Reading a nanobody interface on a DUF3144 domain, one step at a time

Target, a DUF3144 domain-containing protein from the Telluria group (possibly one domain of it): MSEQATQQQQNDDQKFFENIDAYIALANAHENSNKGAPQLVGASLLFAAARYNIFLVARAQGDLETYNGKKEEAKSYFMDQFSKMFDDNWNDYNQHFEQYRNQK
Binder, the starting nanobody: QVQLQESGGGLVQAGGSLRLSCAASGSTFLILAAGWYRQAPGKEREQVAGIVGLVDTNYADSVKGRFTISRDNDTVYLQMNSLKPEDTAVYYCAARVFRLGGSNTIYLYWGQGTQVTVSS

Predicted starting complex, target first:
């Protein structure tokens, strides 16, 4: 079993983490400019994530019938992915609760 | 740790079909990308199909139109139709896996392989 990534895989992995950081930085900027409306920022992020990922699904389909046939599969996939990400971030915040709340 | 286990291989006549499965199990993880590879005796391992996310698929020219990669959450499939004797090989799944739990590292895991034999 090989765990060593190729140069292309290493570049892709770095971009993945850079993109996450960039999206979070943008959300923080919006929270500052929205003057204490963090629920608006959170809701917008959720909608944008759903919208963009549906765009990717739709772009991959050749016609409307094929697109409509993908709905339950796509929904199951994205809900499973999000559930895992939710639990991981919840546990991280749980482990570092006082640290994260006390840092500014 | 994450483990990948292939199943569904076997002996089939030319023109037949097989469906391979690759089940991922272990600690909490996200499969970011997966692929199917094959290796015949004395030959180099080659990728026959890949999938990034849910819908971004690619195929080797030798199998386009005959093989279809797909996934259902943490299980990856390869539907193999119109099989030819040249498709005889050990088939391996591999996955790029983001292990959750604080790691910032993406790992490449391989299954142990499943034999596909296509008789003329």
């Amino acid at each position: 079993m090989s765990e060593q990534a190729t140069q292309q895989q290493q570049n892709d992995d770095q971009k993945f983490f850079e993109n996450i950081d960039a999206y979070i930085a943008l959300a923080n900027a919006h929270e500052n400019s929205n003057k204490g409306a963090p629920q608006l920022v959170g809701a917008s992020l959720l909608f944008a994530a759903a919208r963009y990922n549906i765009f990717l699904v739709a772009r991959a389909q050749g016609d409307l019938e094929t697109y409509n046939g993908k709905k339950e599969e796509a929904k199951s996939y994205f809900m499973d992915q999000f559930s895992k990400m939710f639990d991981d971030n919840w546990n991280d915040y749980n482990q570092h609760f006082e640290q994260y709340r006390n840092q500014k | 740790q994450v483990q990948l286990q292939e199943s569904g291989g076997g002996l089939v006549q030319a023109g037949g079909s097989l469906r391979l499965s690759c089940a991922a199990s272990g600690s909490t993880f996200l499969i970011l990308a997966a692929g199917w590879y094959r290796q015949a005796p004395g030959k180099e391992r080659e990728q026959v199909a890949g999938i990034v996310g849910l819908v971004d698929t690619n195929y080797a020219d030798s199998v386009k139109g005959r093989f279809t990669i797909s996934r259902d959450n943490d299980t990856v499939y390869l539907q193999m139709n119109s099989l030819k004797p040249e498709d005889t090989a050990v088939y391996y799944c591999a996955a790029r896996v983001f292990r959750l739990g604080g790691s910032n590292t993406i790992y490449l895991y391989w299954g142990q392989g499943t034999q596909v034999t296509v008789s003329s």

Residues are numbered sequentially along each chain as shown, not by an antibody scheme. The site is a mostly helical surface of the target, where greasy residues such as Phe16, Phe17, Val57, Ala60 and Tyr77 sit among charged ones such as Asp13, Glu73, Lys84 and Asp88. The starting nanobody meets it with all three binding loops (CDR1, CDR2 and CDR3) and a few framework residues. Both the structures and the verdicts on binding come from computation; nothing here was measured in a laboratory. Each step changes the running best, which is replaced only when a new design surpasses it.

Step 1. What happens with Y109L, near the end of CDR3? The binder's Tyr109 makes no steady contact with the target, so this mutation trades a large aromatic side chain for a smaller greasy one away from the direct interface.

Prediction: the mutant is much less likely to bind, by the model, and the starting design remains the running best. Leu109 has no reliably modelled position. The contacts do not explain the drop, since Tyr109 had none to lose.

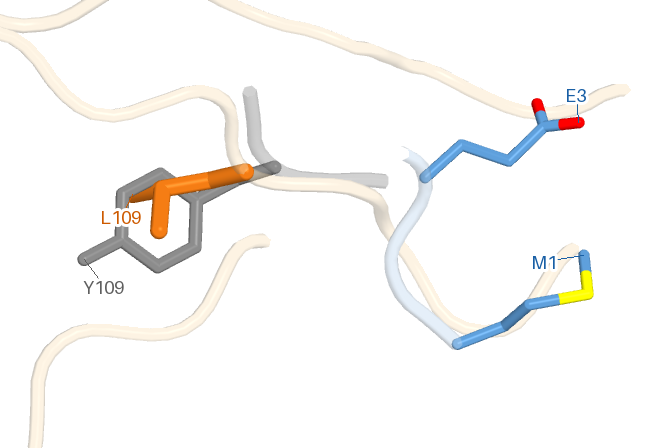
Y109L near the target's Met1 and Glu3, with the old side chain gray, the new one orange and the target's residues blue. In every panel, a dashed line is a polar contact in that particular model; the text follows the consensus of the predictions, so the two can differ.

Step 2. What do L54F/N104S do together? In CDR2, the binder's Leu54 packs against the target's Glu73, Ala74 and Tyr77. In CDR3, its Asn104 packs against the target's Phe17.

Prediction: the pair is inferior by the score, and the running best is unchanged. Phe54 keeps all three of Leu54's contacts, while Ser104 only grazes Phe17. The smaller serine may give up useful packing, but the two mutations were not separated.

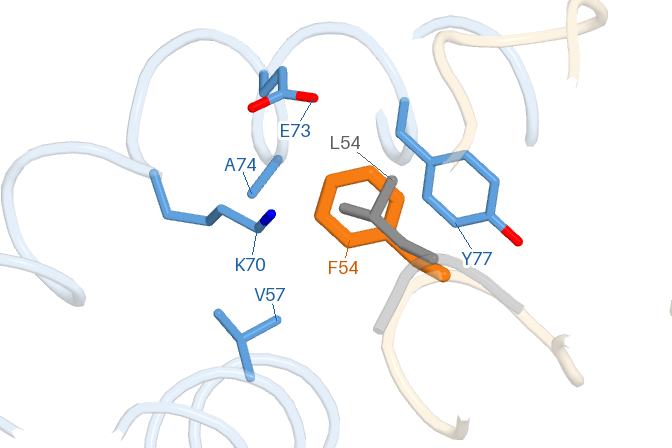
L54F beside the target's Val57, Lys70, Glu73, Ala74 and Tyr77.

Step 3. How does V52T/L54Y/L108S fare? The binder's Val52, in CDR2, has no steady target contact, and Leu54 packs as before. Leu108, in CDR3, only brushes the target's Glu3 and Gln4.

Prediction: the triple mutant is expected to be a stronger binder and becomes the running best. Tyr54 now packs on the target's Val57, Lys70, Glu73, Ala74, Tyr77 and Phe78, and its side chain hydrogen-bonds to Glu73 and to the backbone of Ala74. Thr52 still lacks a steady contact, and Ser108 makes only light ones. Tyrosine's mix of aromatic surface and polar group probably suits this patch, though the gain belongs to the set.

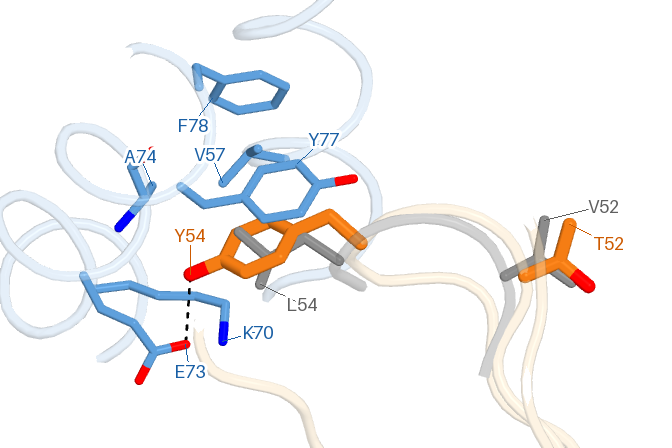
L54Y and V52T, with the target's Val57, Lys70, Glu73, Ala74, Tyr77 and Phe78.

Step 4. Can Y54T/S108Q hold the site? Tyr54 has the broad packing and two hydrogen bonds just described, while the binder's Ser108 touches the target's N-terminal region only lightly.

Prediction: this pair is computed to be strongly unfavorable, so the running best stands. Neither new side chain is placed with confidence. Threonine is much smaller than tyrosine and has no aromatic ring, a plausible part of the loss.

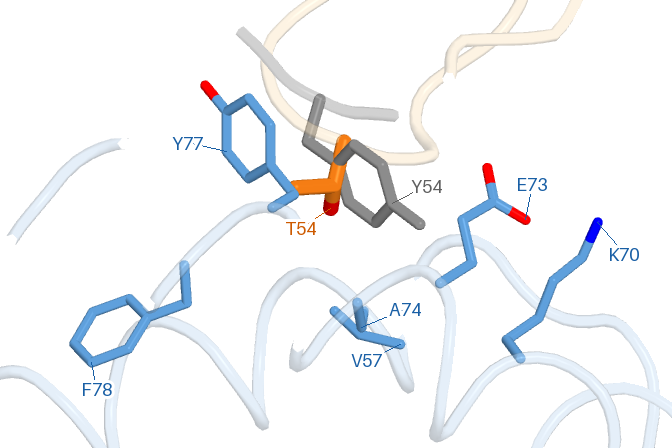
Y54T among the target's Val57, Lys70, Glu73, Ala74, Tyr77 and Phe78.

Step 5. What of L30I/R96E/L100P? In CDR1, the binder's Leu30 packs on the target's Gln81, Lys84 and Met85. In CDR3, Arg96 packs on Gln9 and forms a salt bridge with Asp13, while Leu100 packs on Lys84 and Asp88.

Prediction: binding is predicted to be badly impaired, and the three mutations are dropped. The model gives no dependable placement for any of them. R96E reverses the charge facing the target's Asp13, which likely hurts, but its share cannot be isolated.

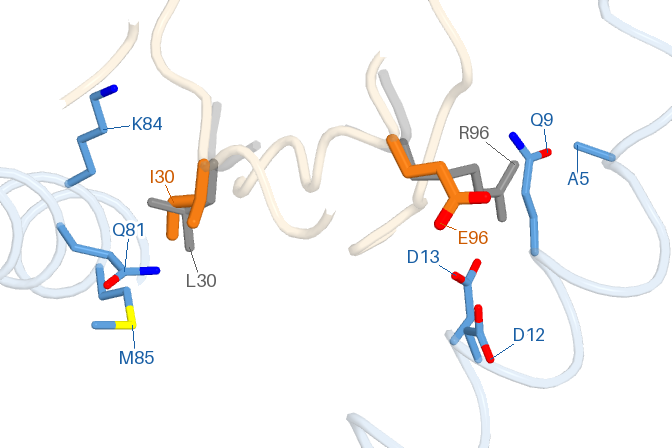
L30I and R96E near the target's Ala5, Gln9, Asp12, Asp13, Gln81, Lys84 and Met85.

Step 6. Does a larger aromatic fit in F98W? The binder's Phe98, in CDR3, packs on the target's Phe16 and Phe17.

Prediction: the mutation is predicted to improve binding and is carried forward. Trp98 keeps both phenylalanine contacts and adds the target's Ile20, while the binder's Asn104 regains its packing on Phe17. The larger aromatic surface probably suits this greasy patch, and here a single mutation accounts for the change.

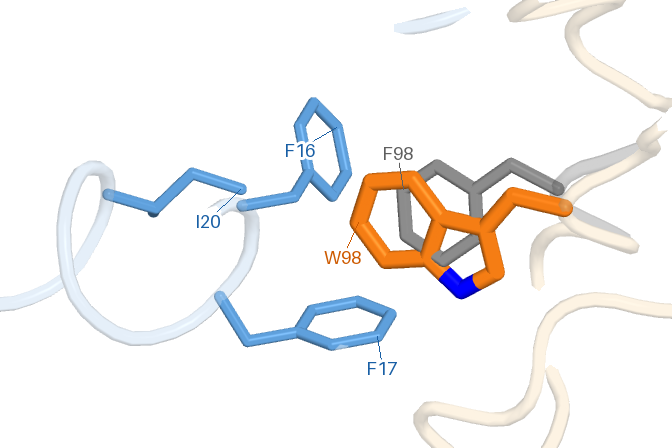
F98W against the target's Phe16, Phe17 and Ile20.

Step 7. What does R96W change in CDR3? Arg96 packs on the target's Gln9 and pairs its positive charge with Asp13.

Prediction: the tryptophan mutant is far inferior by the score, leaving the running best in place. Trp96 still packs on Gln9, but the salt bridge is gone, and the binder's Thr28 also loses its packing on the target's Lys84. Aromatic bulk apparently does not replace the positive charge beside Asp13.

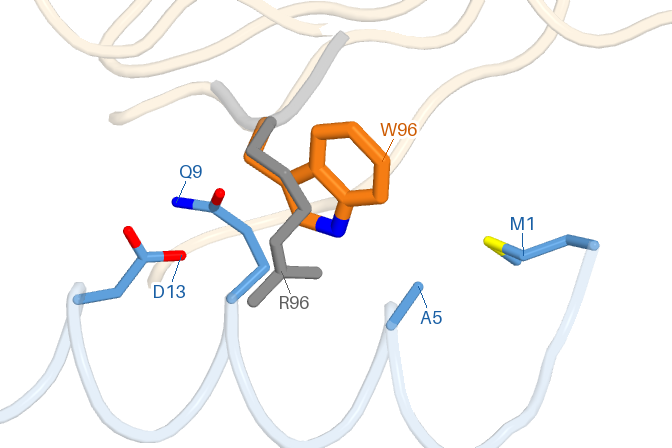
R96W near the target's Met1, Ala5, Gln9 and Asp13.

Step 8. Can a polar side chain serve in L100N? The binder's Leu100, in CDR3, packs on the target's Lys84 and Asp88.

Prediction: it is expected to be a much weaker binder, and Leu100 is retained. Asn100 makes only marginal contact with Asp88 and Asn91. Trp98 gains packing on Asp88 but loses Ile20. Asparagine offers less greasy surface than leucine, which may explain the poorer packing.

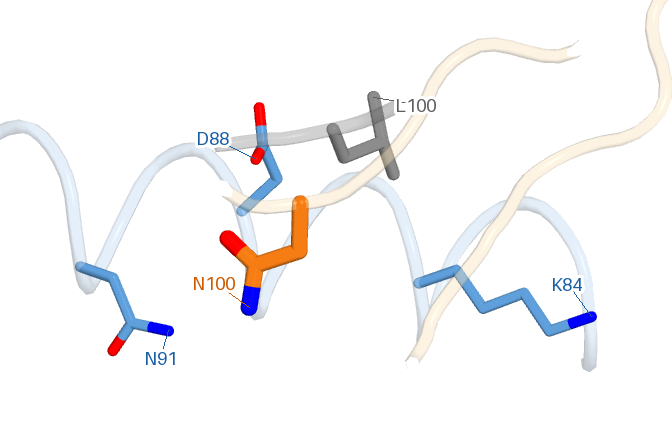
L100N beside the target's Lys84, Asp88 and Asn91.

Step 9. How do Y54K/V55S behave in CDR2? Tyr54 has its broad packing and two hydrogen bonds, and its neighbor Val55 packs on the target's Leu56, Val57 and Ala60.

Prediction: the pair is much less likely to bind, by the model, and is not kept. Neither new residue settles into a trusted position. Together the mutations remove an aromatic and a greasy side chain from a partly greasy patch, a likely cost that cannot be divided between them.

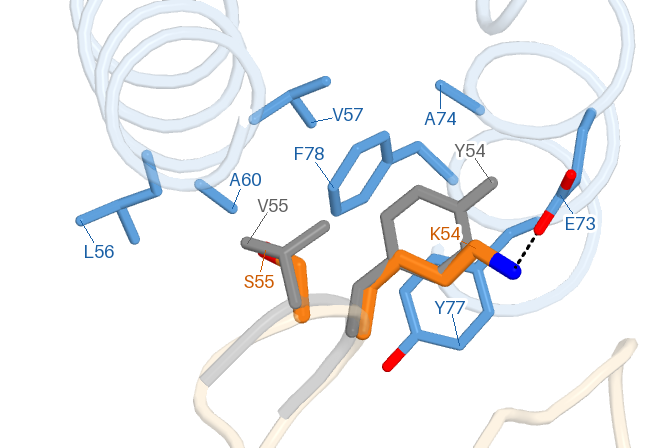
Y54K and V55S, with the target's Leu56, Val57, Ala60, Glu73, Ala74, Tyr77 and Phe78.

Step 10. What about Y54E/L100Y? The first replaces the tyrosine that contacts the target's Glu73 and its surroundings; the second replaces the leucine that packs on Lys84 and Asp88.

Prediction: the combination is computed to be highly unfavorable, and the running best holds. Both new side chains lack a confident placement. Glu54 would bring a negative charge toward the target's negative Glu73, a probable problem, though L100Y may contribute too.

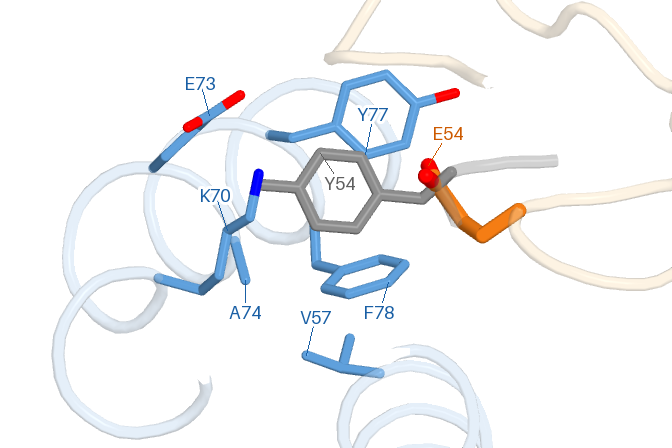
Y54E near the target's Val57, Lys70, Glu73, Ala74, Tyr77 and Phe78.

Step 11. Can L30D/Y54W/I106V work as a set? Leu30 packs on the target's Gln81, Lys84 and Met85, Tyr54 both packs and hydrogen-bonds, and the binder's Ile106, in CDR3, packs on Asp13 and Phe17.

Prediction: binding is predicted to be severely impaired, so none of the three is adopted. Asp30 keeps only Met85. Trp54 retains most of the packing but neither hydrogen bond, while Val106 preserves both contacts of Ile106. Trp98 and Tyr37 of the binder gain hydrogen bonds to Asp13 and Gln9, but other packing is lost. The missing polar contacts at position 54 may matter, though the mutations are not separated.

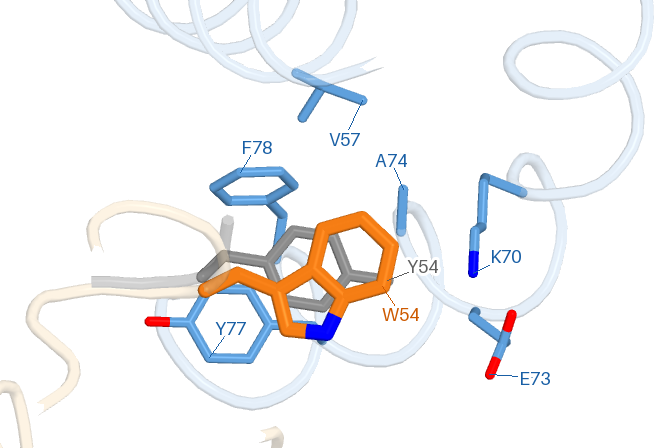
Y54W among the target's Val57, Lys70, Glu73, Ala74, Tyr77 and Phe78.

Step 12. What does G101A/N104R do in CDR3? The binder's Gly101 makes a backbone hydrogen bond to the target's Asp88, and Asn104 packs on Phe17.

Prediction: the double mutant is superior by the score and becomes the running best. Ala101 keeps the backbone hydrogen bond. Arg104 still packs on Phe17 and adds a salt bridge with Asp21, while Leu100 gives up its packing on Lys84. The new pairing of opposite charges is the likeliest benefit, although G101A came along with it.

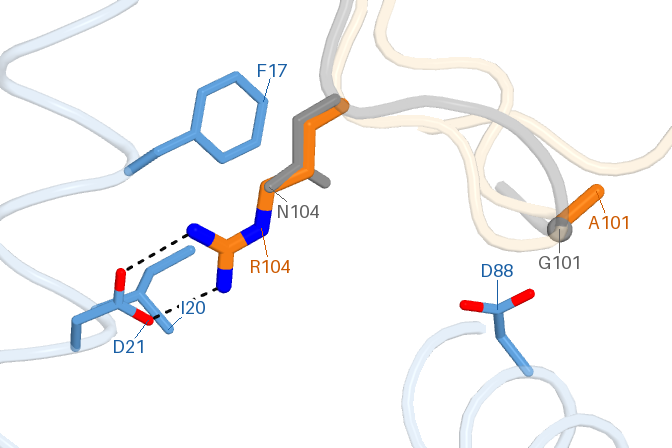
N104R and G101A beside the target's Phe17, Ile20, Asp21 and Asp88.

Step 13. Is proline tolerated in V55P? The binder's Val55, in CDR2, packs on the target's Leu56, Val57 and Ala60.

Prediction: the mutant is expected to be a weaker binder, and Val55 stays. Pro55 packs only on Ala60. Losing contact with two greasy target residues is a reasonable explanation for the decline.

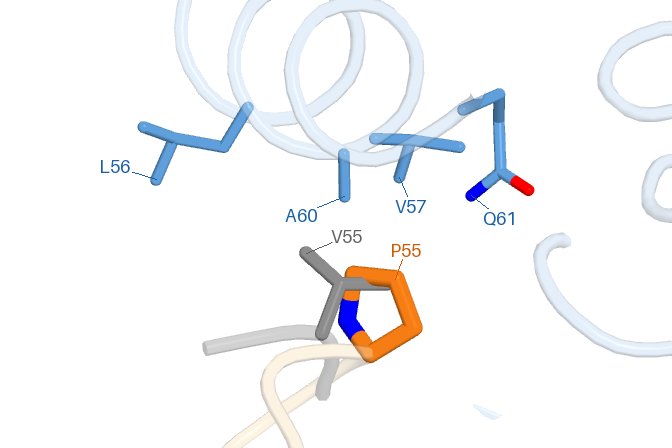
V55P near the target's Leu56, Val57, Ala60 and Gln61.

Step 14. How does L30S/Y54H/I106H compare? Leu30 now packs on the target's Lys84 and Met85, Tyr54 keeps its hydrogen bonds to Glu73 and the backbone of Ala74, and Ile106 packs on Asp13 and Phe17.

Prediction: this trio is far less likely to bind, by the model, and the running best survives. None of the replacements has a well-defined predicted position. Two greasy side chains become polar, which probably weakens packing, but no single mutation can be blamed.

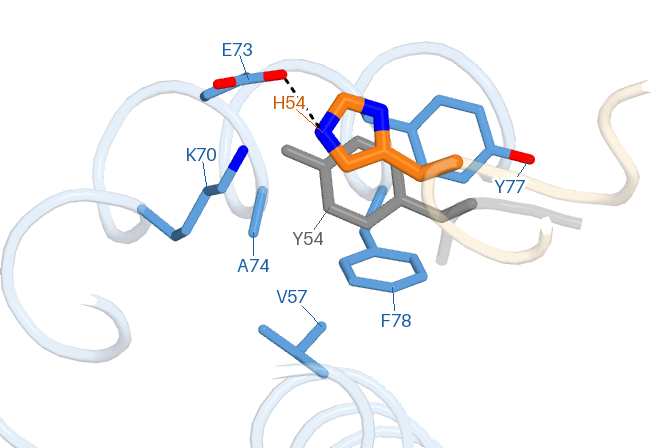
Y54H with the target's Val57, Lys70, Glu73, Ala74, Tyr77 and Phe78.

Step 15. What if bulk is added with G53I/I106F? The binder's Gly53, in CDR2, just grazes the target's Tyr77, and Ile106 packs on Asp13 and Phe17.

Prediction: the pair is computed to be markedly unfavorable and is set aside. Ile53 gains packing on Tyr77 and a backbone hydrogen bond to it, and Phe106 adds Phe16. Arg104 also gains a hydrogen bond to the backbone of Phe17. Yet Tyr54 loses both hydrogen bonds and its packing on Glu73. Bulk beside Tyr54 may disturb it, so added contacts need not mean a better design.

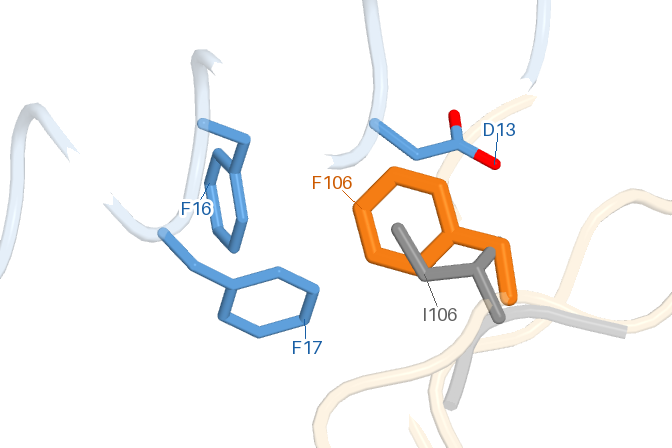
I106F against the target's Asp13, Phe16 and Phe17.

Step 16. Can Y54R/W98I/A101Y replace three contact residues? Tyr54 packs and hydrogen-bonds around Glu73, Trp98 packs on the target's Phe16, Phe17 and Ile20, and Ala101 makes its backbone hydrogen bond to Asp88.

Prediction: the set is expected to be a far weaker binder, and the running best is unaltered. The model cannot place any of the three reliably. Removing two aromatic side chains likely costs packing, but the individual effects stay unknown.

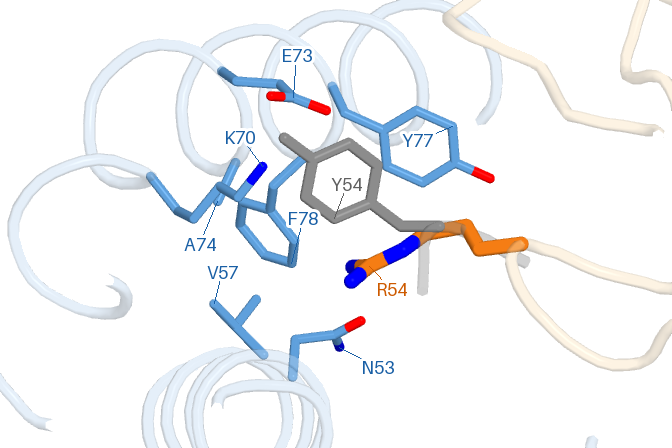
Y54R near the target's Asn53, Val57, Lys70, Glu73, Ala74, Tyr77 and Phe78.

Step 17. What does R104P reveal about CDR3? Arg104 packs on the target's Phe17 and forms a salt bridge with Asp21.

Prediction: proline is predicted to impair binding heavily, and Arg104 remains. Pro104 scarcely reaches Phe17, and the salt bridge disappears. Proline has no charge to offer Asp21, which fits the result of this lone mutation.

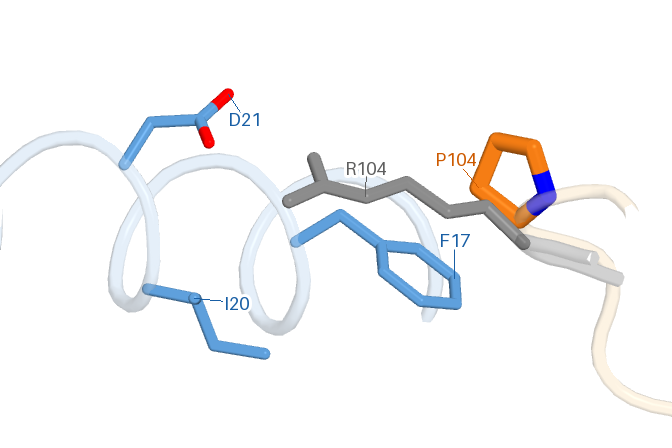
R104P beside the target's Phe17, Ile20 and Asp21.

Step 18. Does a small polar residue suffice in L100S? Leu100 now packs on the target's Asp88 alone.

Prediction: the mutant is inferior by the score, and the leucine is kept. Ser100 makes only slight contact with Asp88. Ala101 gains packing there, but Thr28 loses its packing on Lys84 and Phe29 its backbone hydrogen bond to that residue. Serine's smaller side chain probably packs less well.

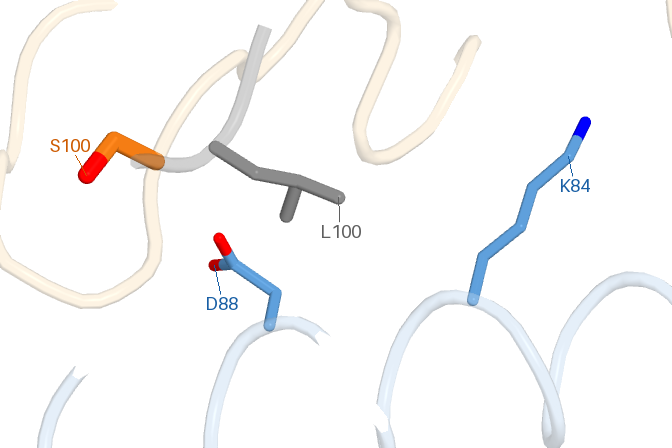
L100S near the target's Lys84 and Asp88.

Step 19. How does L30I/Y54I/R104Y perform? Leu30 packs on the target's Lys84 and Met85, Tyr54 packs widely and makes two hydrogen bonds, and Arg104 contacts Phe17 and pairs with Asp21.

Prediction: the triple mutant is less likely to bind, by the model, and is not carried forward. Ile30 packs on Gln81, Lys84 and Met85. Ile54 keeps only Glu73 and Tyr77, with no hydrogen bonds, while Tyr104 packs on Phe17 and Asp21 and hydrogen-bonds to Asp21. Isoleucine's lack of a polar group is one likely cost, but the three changes are confounded.

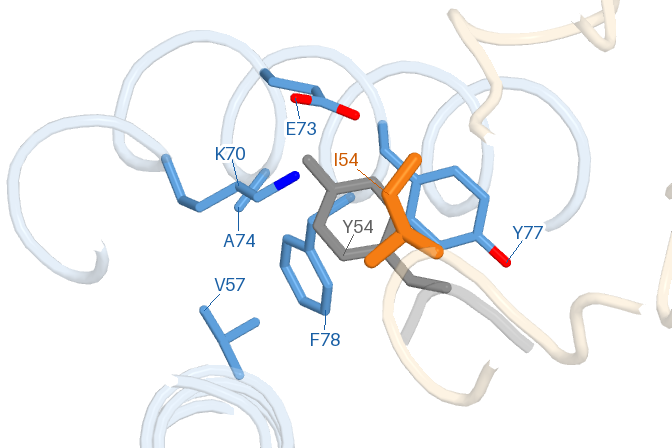
Y54I among the target's Val57, Lys70, Glu73, Ala74, Tyr77 and Phe78.

The overall best is the design from step 12, which carries V52T/L54Y/F98W/G101A/N104R/L108S and is predicted to bind far better than the start: QVQLQESGGGLVQAGGSLRLSCAASGSTFLILAAGWYRQAPGKEREQVAGITGYVDTNYADSVKGRFTISRDNDTVYLQMNSLKPEDTAVYYCAARVWRLAGSRTIYSYWGQGTQVTVSS

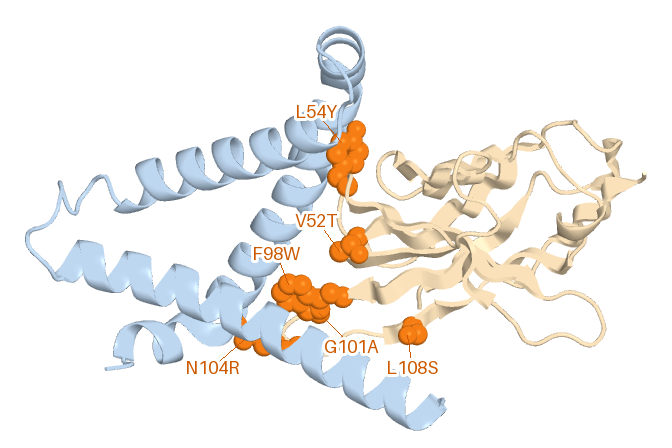
The whole final complex, with the target pale blue, the binder pale orange and the side chains that differ from the start as orange spheres.

What, then, does this target want from a binder? The predictions favor tyrosine at position 54, where it combines packing with hydrogen bonds to Glu73 and the backbone of Ala74. Every replacement tried for it fared worse, though always alongside other mutations. Next to it, Val55 suits the greasy patch of Leu56, Val57 and Ala60, and proline alone is a poorer choice.

In CDR3, position 98 favors a large aromatic: tryptophan outdoes phenylalanine against Phe16, Phe17 and Ile20. Positive charge is favored at position 96, facing Asp13, and at 104, facing Asp21. Arg96 and Arg104 each have a losing single replacement, but the gain on introducing Arg104 was shared with G101A. Position 100 favors greasy leucine over asparagine or serine. Leu30 and Ile106 also pack at the interface, but their replacements were tested only in groups, so their preferences are less certain.

The predictions advise against giving up these charge pairs or trimming the greasy contacts, and urge caution with negative charge near the target's acidic residues and with bulk at position 53. Tyr109 deserves care as well: it has no steady target contact, yet changing it to leucine is predicted to be very costly, for reasons the contacts leave open.